Edits to a nanobody designed against acylphosphatase

The starting design was a nanobody (VHH) modelled against a helical face of acylphosphatase and the adjoining loop and strand. Nothing was measured experimentally; all structures and binding effects were computed.

Target sequence: MIEETKRVHVIVEGRVQGVFFRAFTRDAAVNLGLSGWVRNQPNGSVEAIVEGEKTAVEKMLQWFYQGSPNSIVEKVHTTEESPAGDSSTFEIHYY

Starting design: QVQLQESGGGLVQAGGSLRLSCAASGFTFSNGLMGWYRQAPGKEREFVAWINRVGAELYADSVKGRFTISRDNAKNTVYLQMNSLKPEDTAVYYCARYEGFGPFAPIYWGQGTQVTVSS

Backbone model:
């Protein structure tokens, strides 16, 4: 049995800053056993890298369309990348 | 309690179209993700599409460009327009509601409606 690992670069647009979006993202990722990071971008969007087991990554991508309770998610852009295995945790970045 | 009722399934030839509807009740329809999954005989239920409360759409790669999800919040109804149907789209299609804001929030399912695409 081979467990497939996926890595996805995500950009989320909408009302996604100032609404605890990054904290909910980290909590969702940790609960799914995913690694990576999330940060605010200067243009008002949220950027994330999500890596882990294929099914967990797919659930995380679905979660991004729901977002945090006070957020409004208008667009989600995803780009699949080759798995890097470069983190064992999920962190909020501030840059 | 969440209640979801699908309609619009049937038999169609390859290349044809169908429009599925899902009437929803028992929750605040406008606040959550609504969508569609499908299950072919002997296979696991698989994701087809989600639409969020402001109309952002997510599709499985296998249906992107051929299927369109939409919602009508005034009628508490979600739709799936299926174009360019292929025999591999044959499945029971389930309306789905993602209830909550966590990654393990429950998904509520409808009864399912059969779609059969003949070659």
């Amino acid at each position: 049995m081979i467990e497939e690992t996926k890595r996805v670069h995500v950009i989320v647009e909408g009302r996604v800053q100032g609404v605890f979006f990054r904290a909910f993202t980290r909590d969702a990722a940790v609960n799914l056993g995913l690694s990576g990071w999330v940060r605010n971008q200067p243009n008002g969007s949220v950027e994330a890298i999500v890596e882990g087991e294929k099914t967990a990554v797919e659930k995380m991508l679905q979660w991004f369309y729901q977002g945090s309770p006070n957020s409004i998610v208008e667009k989600v852009h995803t780009t699949e990348e080759s798995p890097a295995g470069d983190s064992s945790t999920f962190e909020i970045h501030y840059y | 309690q969440v209640q979801l009722q699908e309609s619009g399934g049937g038999l169609v030839q390859a290349g044809g179209s169908l429009r599925l509807s899902c009437a929803a009740s028992g929750f605040t329809f406008s606040n959550g993700l609504m969508g569609w999954y499908r299950q072919a005989p002997g296979k696991e239920r698989e994701f087809v599409a989600w639409i969020n409360r402001v109309g952002a759409e997510l599709y499985a790669d296998s249906v992107k460009g051929r299927f369109t999800i939409s919602r009508d919040n005034a009628k508490n109804t979600v739709y799936l327009q299926m174009n360019s149907l292929k025999p591999e789209d044959t499945a029971v299609y389930y309306c789905a509601r993602y209830e909550g804001f966590g990654p393990f929030a429950p998904i509520y399912w409808g009864q399912g409606t059969q779609v059969t695409v003949s070659s």

Residues were numbered sequentially along each chain, without an antibody scheme, and every edit was in the binder. The interface centred on the target helix bearing Gln62, Trp63, Tyr65 and Gln66. Binder Leu33, Ala56, Leu58 and Tyr98 rested against this helix, while binder Tyr37, Trp50 and the backbones of Glu57, Gly100 and Phe101 hydrogen-bonded to it. On one side, CDR2 reached target Ser71, Ile72 and Val73. On the other, CDR3 covered target Ser68 and Pro69 in the loop, and Ala28, Asn31 and Leu32 in another target helix. This design served as the first running best.

1. In silico, Val54Ala in CDR2 raised affinity for the target. Valine had rested on target Ile72, whereas alanine lay against Glu74 on the same strand. Hydrogen bonds from binder Tyr37 to target Gln62 and from binder Arg53 to the target Ser71 backbone were lost, so the contacts did not readily explain the gain. This mutant became the running best.

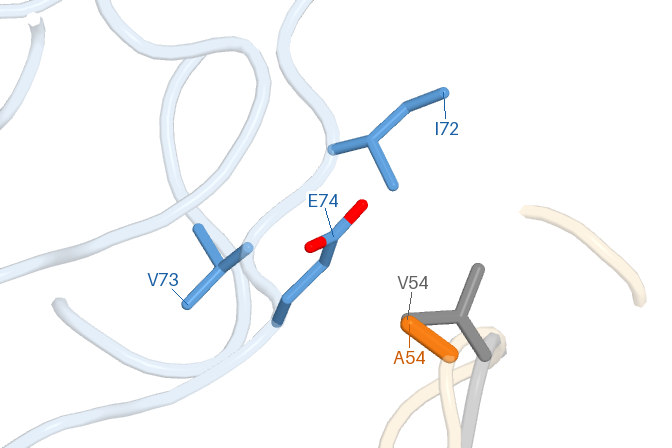
Val54Ala beside target Ile72, Val73 and Glu74, with the old side chain in gray, the new one in orange and target residues in blue. Dashes in these pictures mark polar contacts in a single prediction; the text counts only contacts that most of the models share.

2. The Arg53Tyr and Ala56Val mutant was predicted to bind far less avidly than the running best. In CDR2, Arg53 had only grazed target Ser71 and Ile72, while Ala56 had sat against target Tyr65. The mutant could not be placed reliably on the target. Branched valine may have crowded the tyrosine ring, but the effects of the two edits could not be separated, and neither was kept.

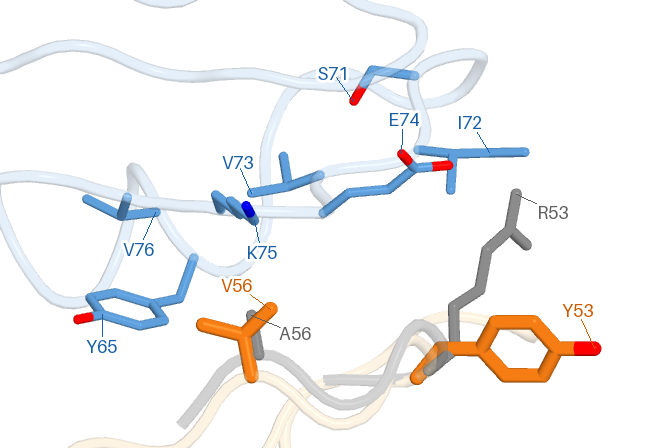
Ala56Val and Arg53Tyr with target Tyr65 and Ser71 through Val76.

3. Relative to the running best, Gly100Thr made the nanobody a much poorer binder in the model. The backbone of this CDR3 glycine had hydrogen-bonded to target Gln66, and no dependable complex emerged with threonine. That close approach may have required glycine's small size or its unusual backbone freedom. Glycine was retained.

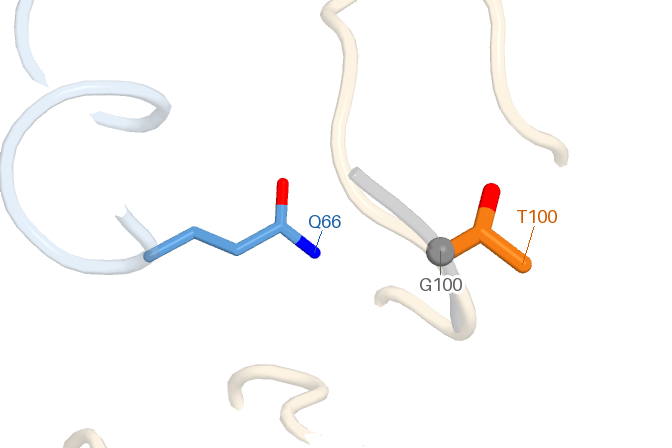
Gly100Thr next to target Gln66.

4. The computed effect of Leu33Asp on binding was strongly negative. This CDR1 leucine had covered target Tyr65 and Gln66, and with aspartate the binder's position became uncertain. A short, charged side chain is costly to remove from water and probably could not replace the nonpolar contact. The edit was discarded.

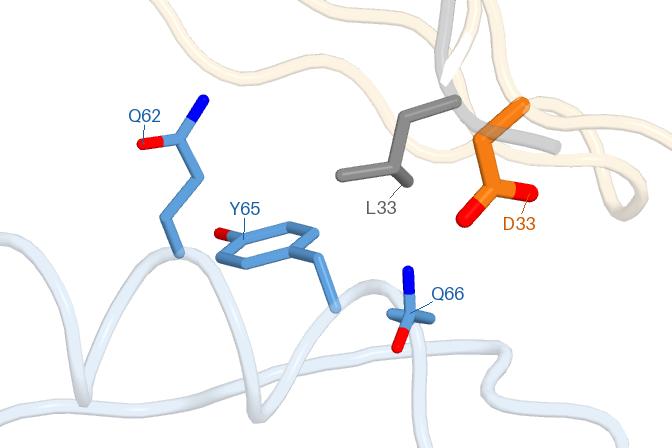
Leu33Asp with target Gln62, Tyr65 and Gln66.

5. Pro103Phe in CDR3 was expected to weaken binding greatly. Proline had nestled against the helical target residues Ala28 and Leu32, whereas the mutant had no well-defined binding mode. In this sequence background, the loop may not have accommodated the exchange of a compact, rigid residue for a large aromatic one. Proline stayed.

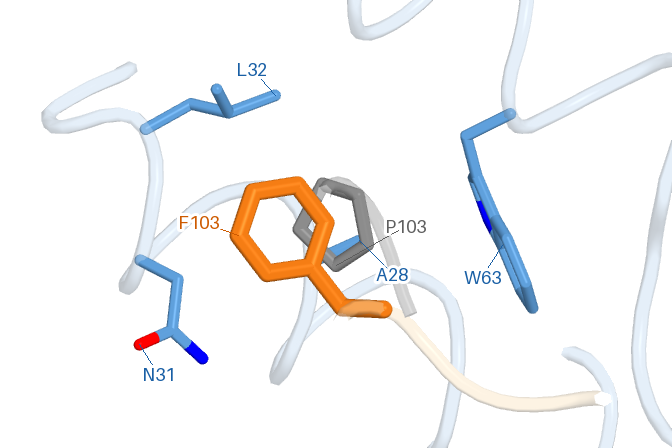
Pro103Phe among target Ala28, Asn31, Leu32 and Trp63.

6. In silico, Ala54His with Phe101Leu sharply lowered affinity for the target. Binder Ala54 had touched target Glu74. In CDR3, Phe101 had lain across target Gln66, Ser68 and Pro69, its backbone hydrogen-bonded to target Trp63. No trustworthy arrangement was found for the mutant, which was dropped. Added bulk beside the strand, loss of the ring over the loop, or both could have been responsible.

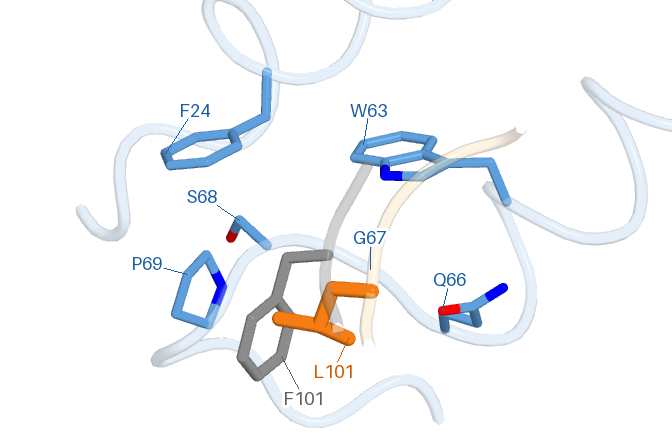
Phe101Leu with target Phe24, Trp63 and Gln66 through Pro69.

7. The Trp50Gly mutant was predicted to bind less avidly than the running best. This CDR2 tryptophan had pressed against target Gln62 and hydrogen-bonded to it, whereas glycine made no lasting contact. Binder Tyr37, Phe47 and Tyr98 engaged that glutamine instead, but binder Leu33 left target Tyr65 and Gln66, and binder Phe101 lost its backbone bond to target Trp63. Emptying the position apparently shifted the binder on the helix, and the edit was not kept.

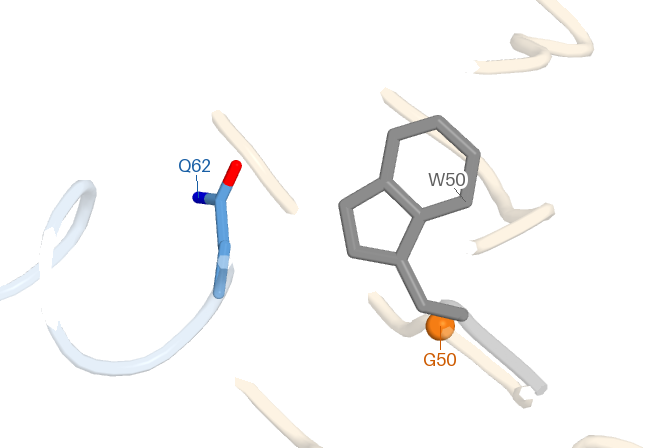
Trp50Gly facing target Gln62.

8. Relative to the running best, Trp50Leu with Phe104Leu made the nanobody a better predicted binder. Leu50 gave up the tryptophan's hydrogen bond but contacted both target Gln62 and Tyr65. In the binder framework, Tyr37 regained its hydrogen bond to target Gln62 and Phe47 settled against the same residue. In CDR3, Phe104 had covered target Asn31 and Leu32, whereas Leu104 only brushed the asparagine. The contacts suggested a closer fit around position 50, although neither edit was tested alone. Both joined Val54Ala in the running best.

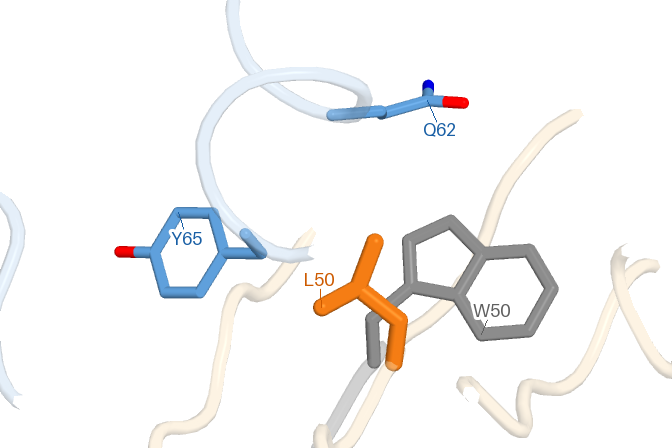
Trp50Leu with target Gln62 and Tyr65.

9. The modelled effect of Ala56Glu on binding was strongly negative. In CDR2, alanine had contacted only target Tyr65; glutamate kept that contact and extended to target Glu74 and Lys75. Repulsion from the target glutamate, or partial burial of the new charge, may have outweighed any attraction to the lysine. Alanine was retained.

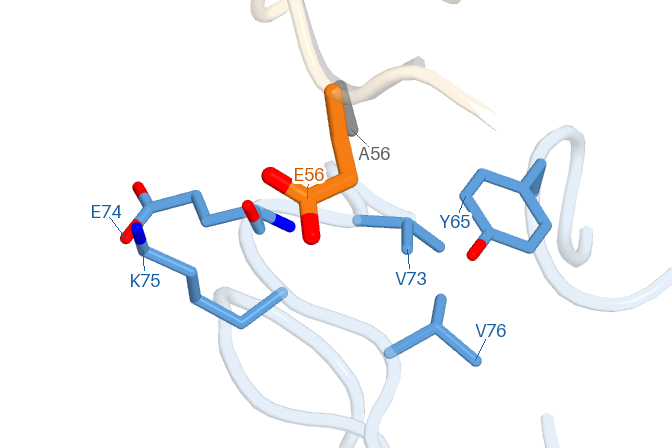
Ala56Glu with target Tyr65 and Val73 through Val76.

10. Tyr98Asn in CDR3 was expected to leave binding about as it was. In the running best, the tyrosine hydrogen-bonded to target Gln62, while the shorter asparagine had no consistent partner on the target. The bond seemed dispensable, perhaps because other binder residues already held that glutamine. The edit was not carried forward.

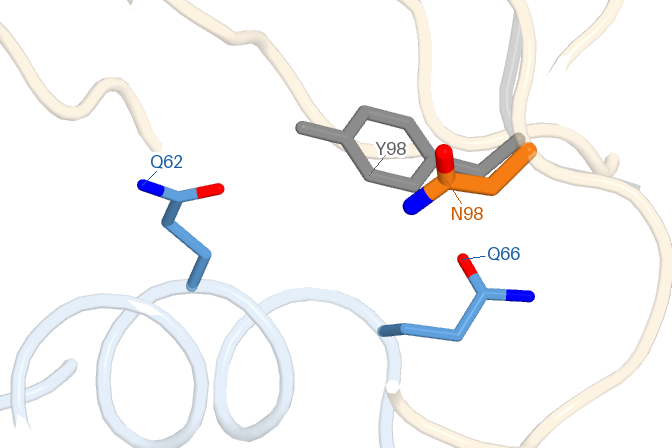
Tyr98Asn near target Gln62 and Gln66.

11. In silico, Leu50His with Glu57Phe, both in CDR2, greatly lowered affinity for the target. Histidine met target Gln62 and Tyr65 as leucine had. Glu57 had by then only skimmed target Tyr65, whereas Phe57 formed a backbone hydrogen bond to it, and contact with target Glu74 passed from binder Ala54 to Ala56. These modest changes did not explain so large a loss, though burying a polar histidine may have contributed. The pair was rejected.

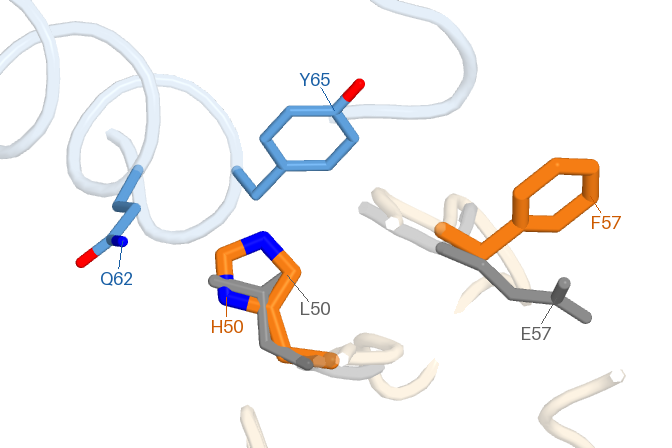
Leu50His and Glu57Phe with target Gln62 and Tyr65.

12. The Asn52Val mutant was computed to bind far less avidly than the running best. This CDR2 asparagine had hydrogen-bonded to the backbones of target Tyr65 and Val73, bridging helix and strand. A valine side chain cannot form such bonds, which plausibly explained why the mutant could not be positioned with confidence. Asparagine was kept.

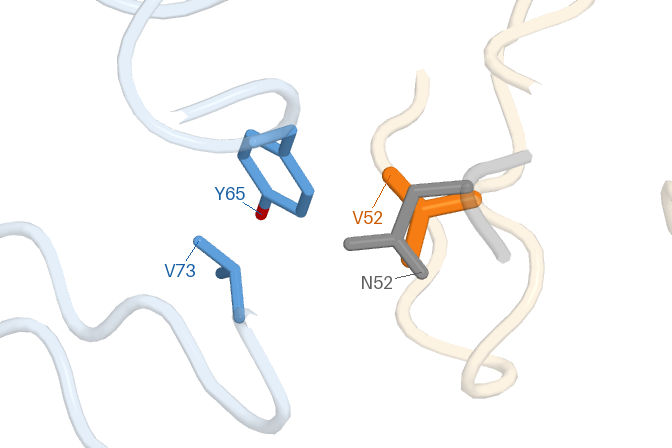
Asn52Val with target Tyr65 and Val73.

13. Relative to the running best, Asn52Trp with Phe101Met made the nanobody a much poorer predicted binder. The edits removed both the bridging asparagine and the ring that lay against target Phe24, Gln66, Ser68 and Pro69. The resulting complex was too uncertain for new contacts to be assigned. Given the Asn52Val result, losing the asparagine could have sufficed, leaving the effect of methionine unknown. Neither edit was adopted.

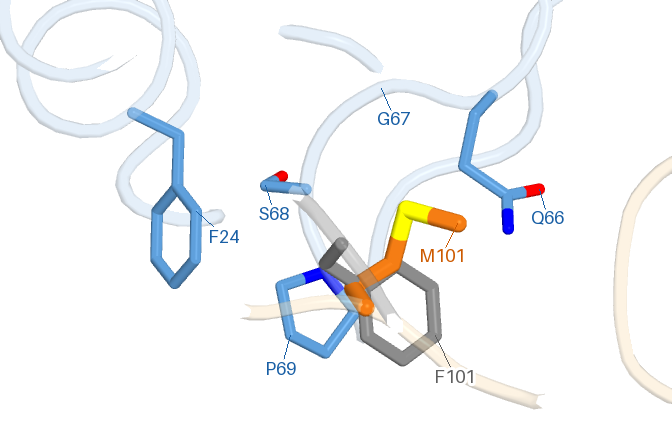
Phe101Met, laid onto the earlier design's pose, with target Phe24 and Gln66 through Pro69.

14. The predicted effect of Arg53Gly on binding was roughly neutral. Arginine had made only glancing contact with target Ser71 and Ile72, and glycine made none that persisted. Unlike its CDR2 neighbour Asn52, this side chain appeared to contribute little. The running best was unchanged.

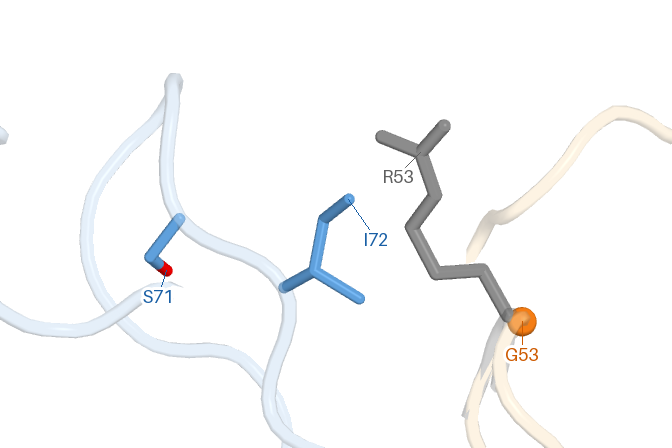
Arg53Gly beside target Ser71 and Ile72.

15. Asn52Tyr with Phe101Ile was expected to weaken binding severely. A bulky ring replaced the amide that had bonded to the backbones of target Tyr65 and Val73, and a branched side chain replaced the flat ring over the target loop. No reliable placement resulted. Loss of the asparagine again offered a sufficient explanation, so isoleucine could not be judged separately. Both edits were discarded.

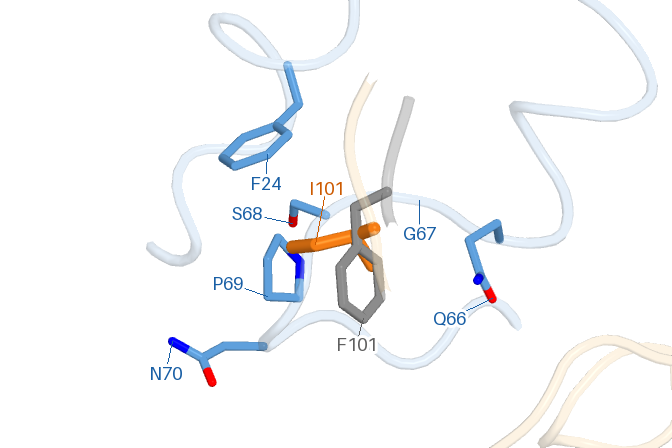
Phe101Ile, superimposed on the earlier design's pose, with target Phe24 and Gln66 through Asn70.

16. In silico, Leu104Tyr in CDR3 did not appreciably alter affinity for the target. Leucine had scarcely reached target Asn31, whereas tyrosine lay against target Asn31 and Leu32, much as the original phenylalanine had. The restored aromatic contact brought no clear benefit, suggesting a permissive position. Leucine remained.

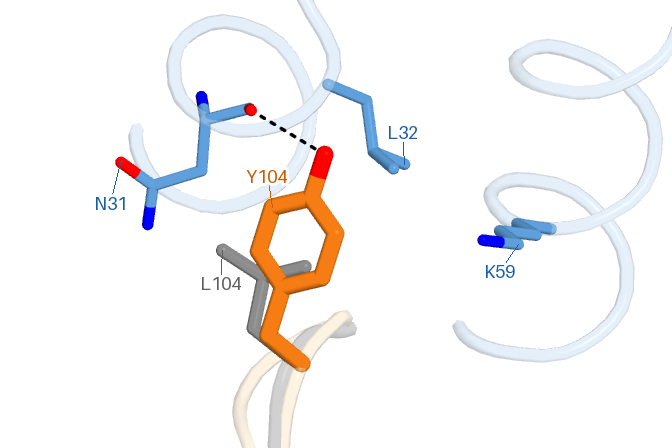
Leu104Tyr with target Asn31, Leu32 and Lys59.

17. The Leu50Asp and Phe101Tyr mutant was predicted to bind far less avidly than the running best. Aspartate hydrogen-bonded to target Gln62 but gave up leucine's packing against that residue and target Tyr65. Tyr101 stayed on target Gln66, Ser68 and Pro69, yet lost target Phe24 and the backbone bond to target Trp63. A new backbone bond from binder Gly102 to target Gln66 did not compensate. Added polarity at either site may have been costly, and the pair was dropped.

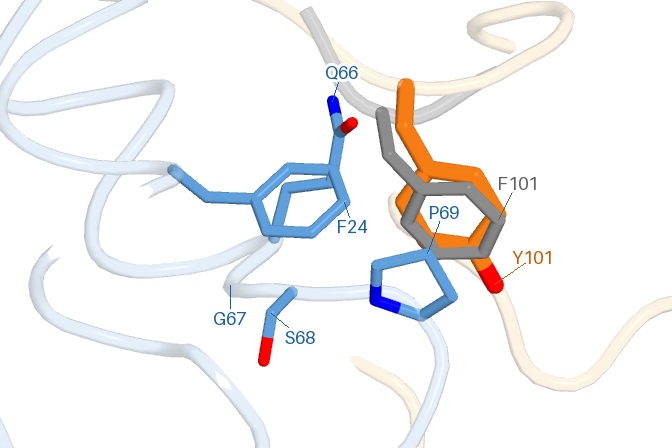
Phe101Tyr with target Phe24 and Gln66 through Pro69.

18. Relative to the running best, Tyr98Lys with Pro103Phe gave a roughly equivalent binder in the model. Lys98 lost the tyrosine's bond to target Gln62 and only grazed target Trp63. Phe103 kept proline's contacts with target Ala28 and Leu32 but exchanged target Trp63 for Asn31, and binder Phe101 lost its backbone bond to target Trp63. Since Pro103Phe had fared very poorly in mutant 5, its effect apparently depended on Lys98 or on the intervening edits at positions 50 and 104. Neither new edit was kept.

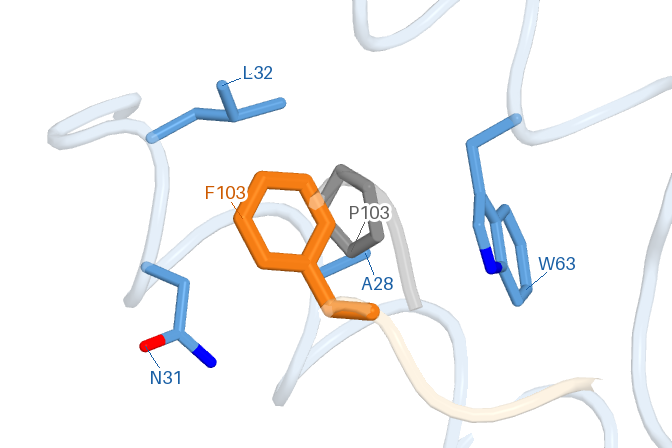
Pro103Phe with target Ala28, Asn31, Leu32 and Trp63.

19. The computed effect of Gly102Ser on binding was positive. This CDR3 glycine had lightly touched target Trp63, and serine made similarly faint contact with target Asn31 and Trp63. The contacts did not account for the gain, although serine might have steadied the loop by restricting its backbone. The edit was carried forward.

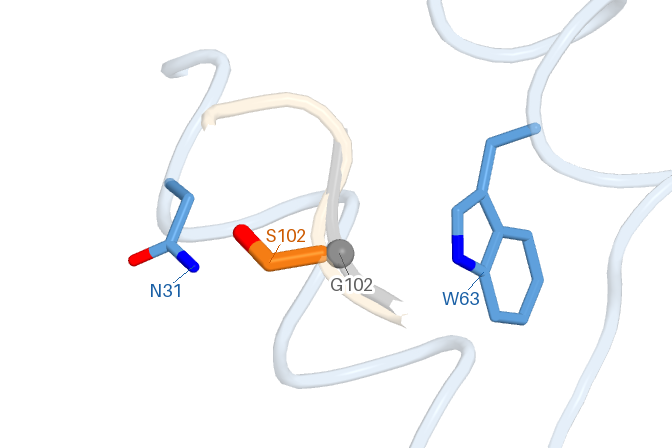
Gly102Ser near target Asn31 and Trp63.

The best design overall combined Trp50Leu, Val54Ala, Gly102Ser and Phe104Leu. It was predicted to bind far better than the starting design, and its interface was modelled with confidence.

Final design: QVQLQESGGGLVQAGGSLRLSCAASGFTFSNGLMGWYRQAPGKEREFVALINRAGAELYADSVKGRFTISRDNAKNTVYLQMNSLKPEDTAVYYCARYEGFSPLAPIYWGQGTQVTVSS

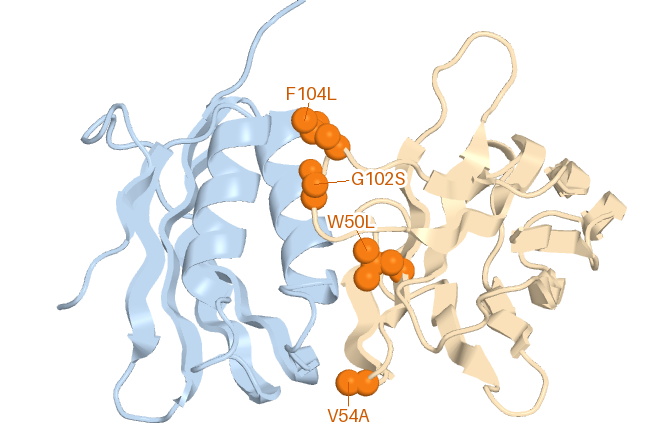
The whole final complex, with the target in pale blue, the binder in pale orange and the side chains that differ from the start as orange spheres.

Taken together, the predictions favored nonpolar cover for target Gln62, Tyr65 and Gln66, supported by well-placed hydrogen bonds. Binder Leu33, Phe47, Leu50 and Leu58 supplied the cover, with Tyr37 bonding to target Gln62. The clearest requirements from single edits were leucine at binder position 33, asparagine at 52 to bridge the target backbone, and glycine at 100. Small side chains at binder positions 54 and 56 suited the surface by target Glu74 and Tyr65, and serine was preferred to glycine at 102. Binder Phe101 spanned target Phe24 and the loop; every mutant replacing it fared much worse, although each carried another edit. Binder positions 53, 98 and 104 tolerated change, while proline was the safer choice at 103.

The predictions disfavored acidic residues at binder positions 33 and 56, a branched side chain at 100, replacement of Asn52, and removal of the side chain at 50. Paired edits also argued, less directly, against polar residues at 50, where a medium-sized hydrophobic side chain appeared to suit this target best.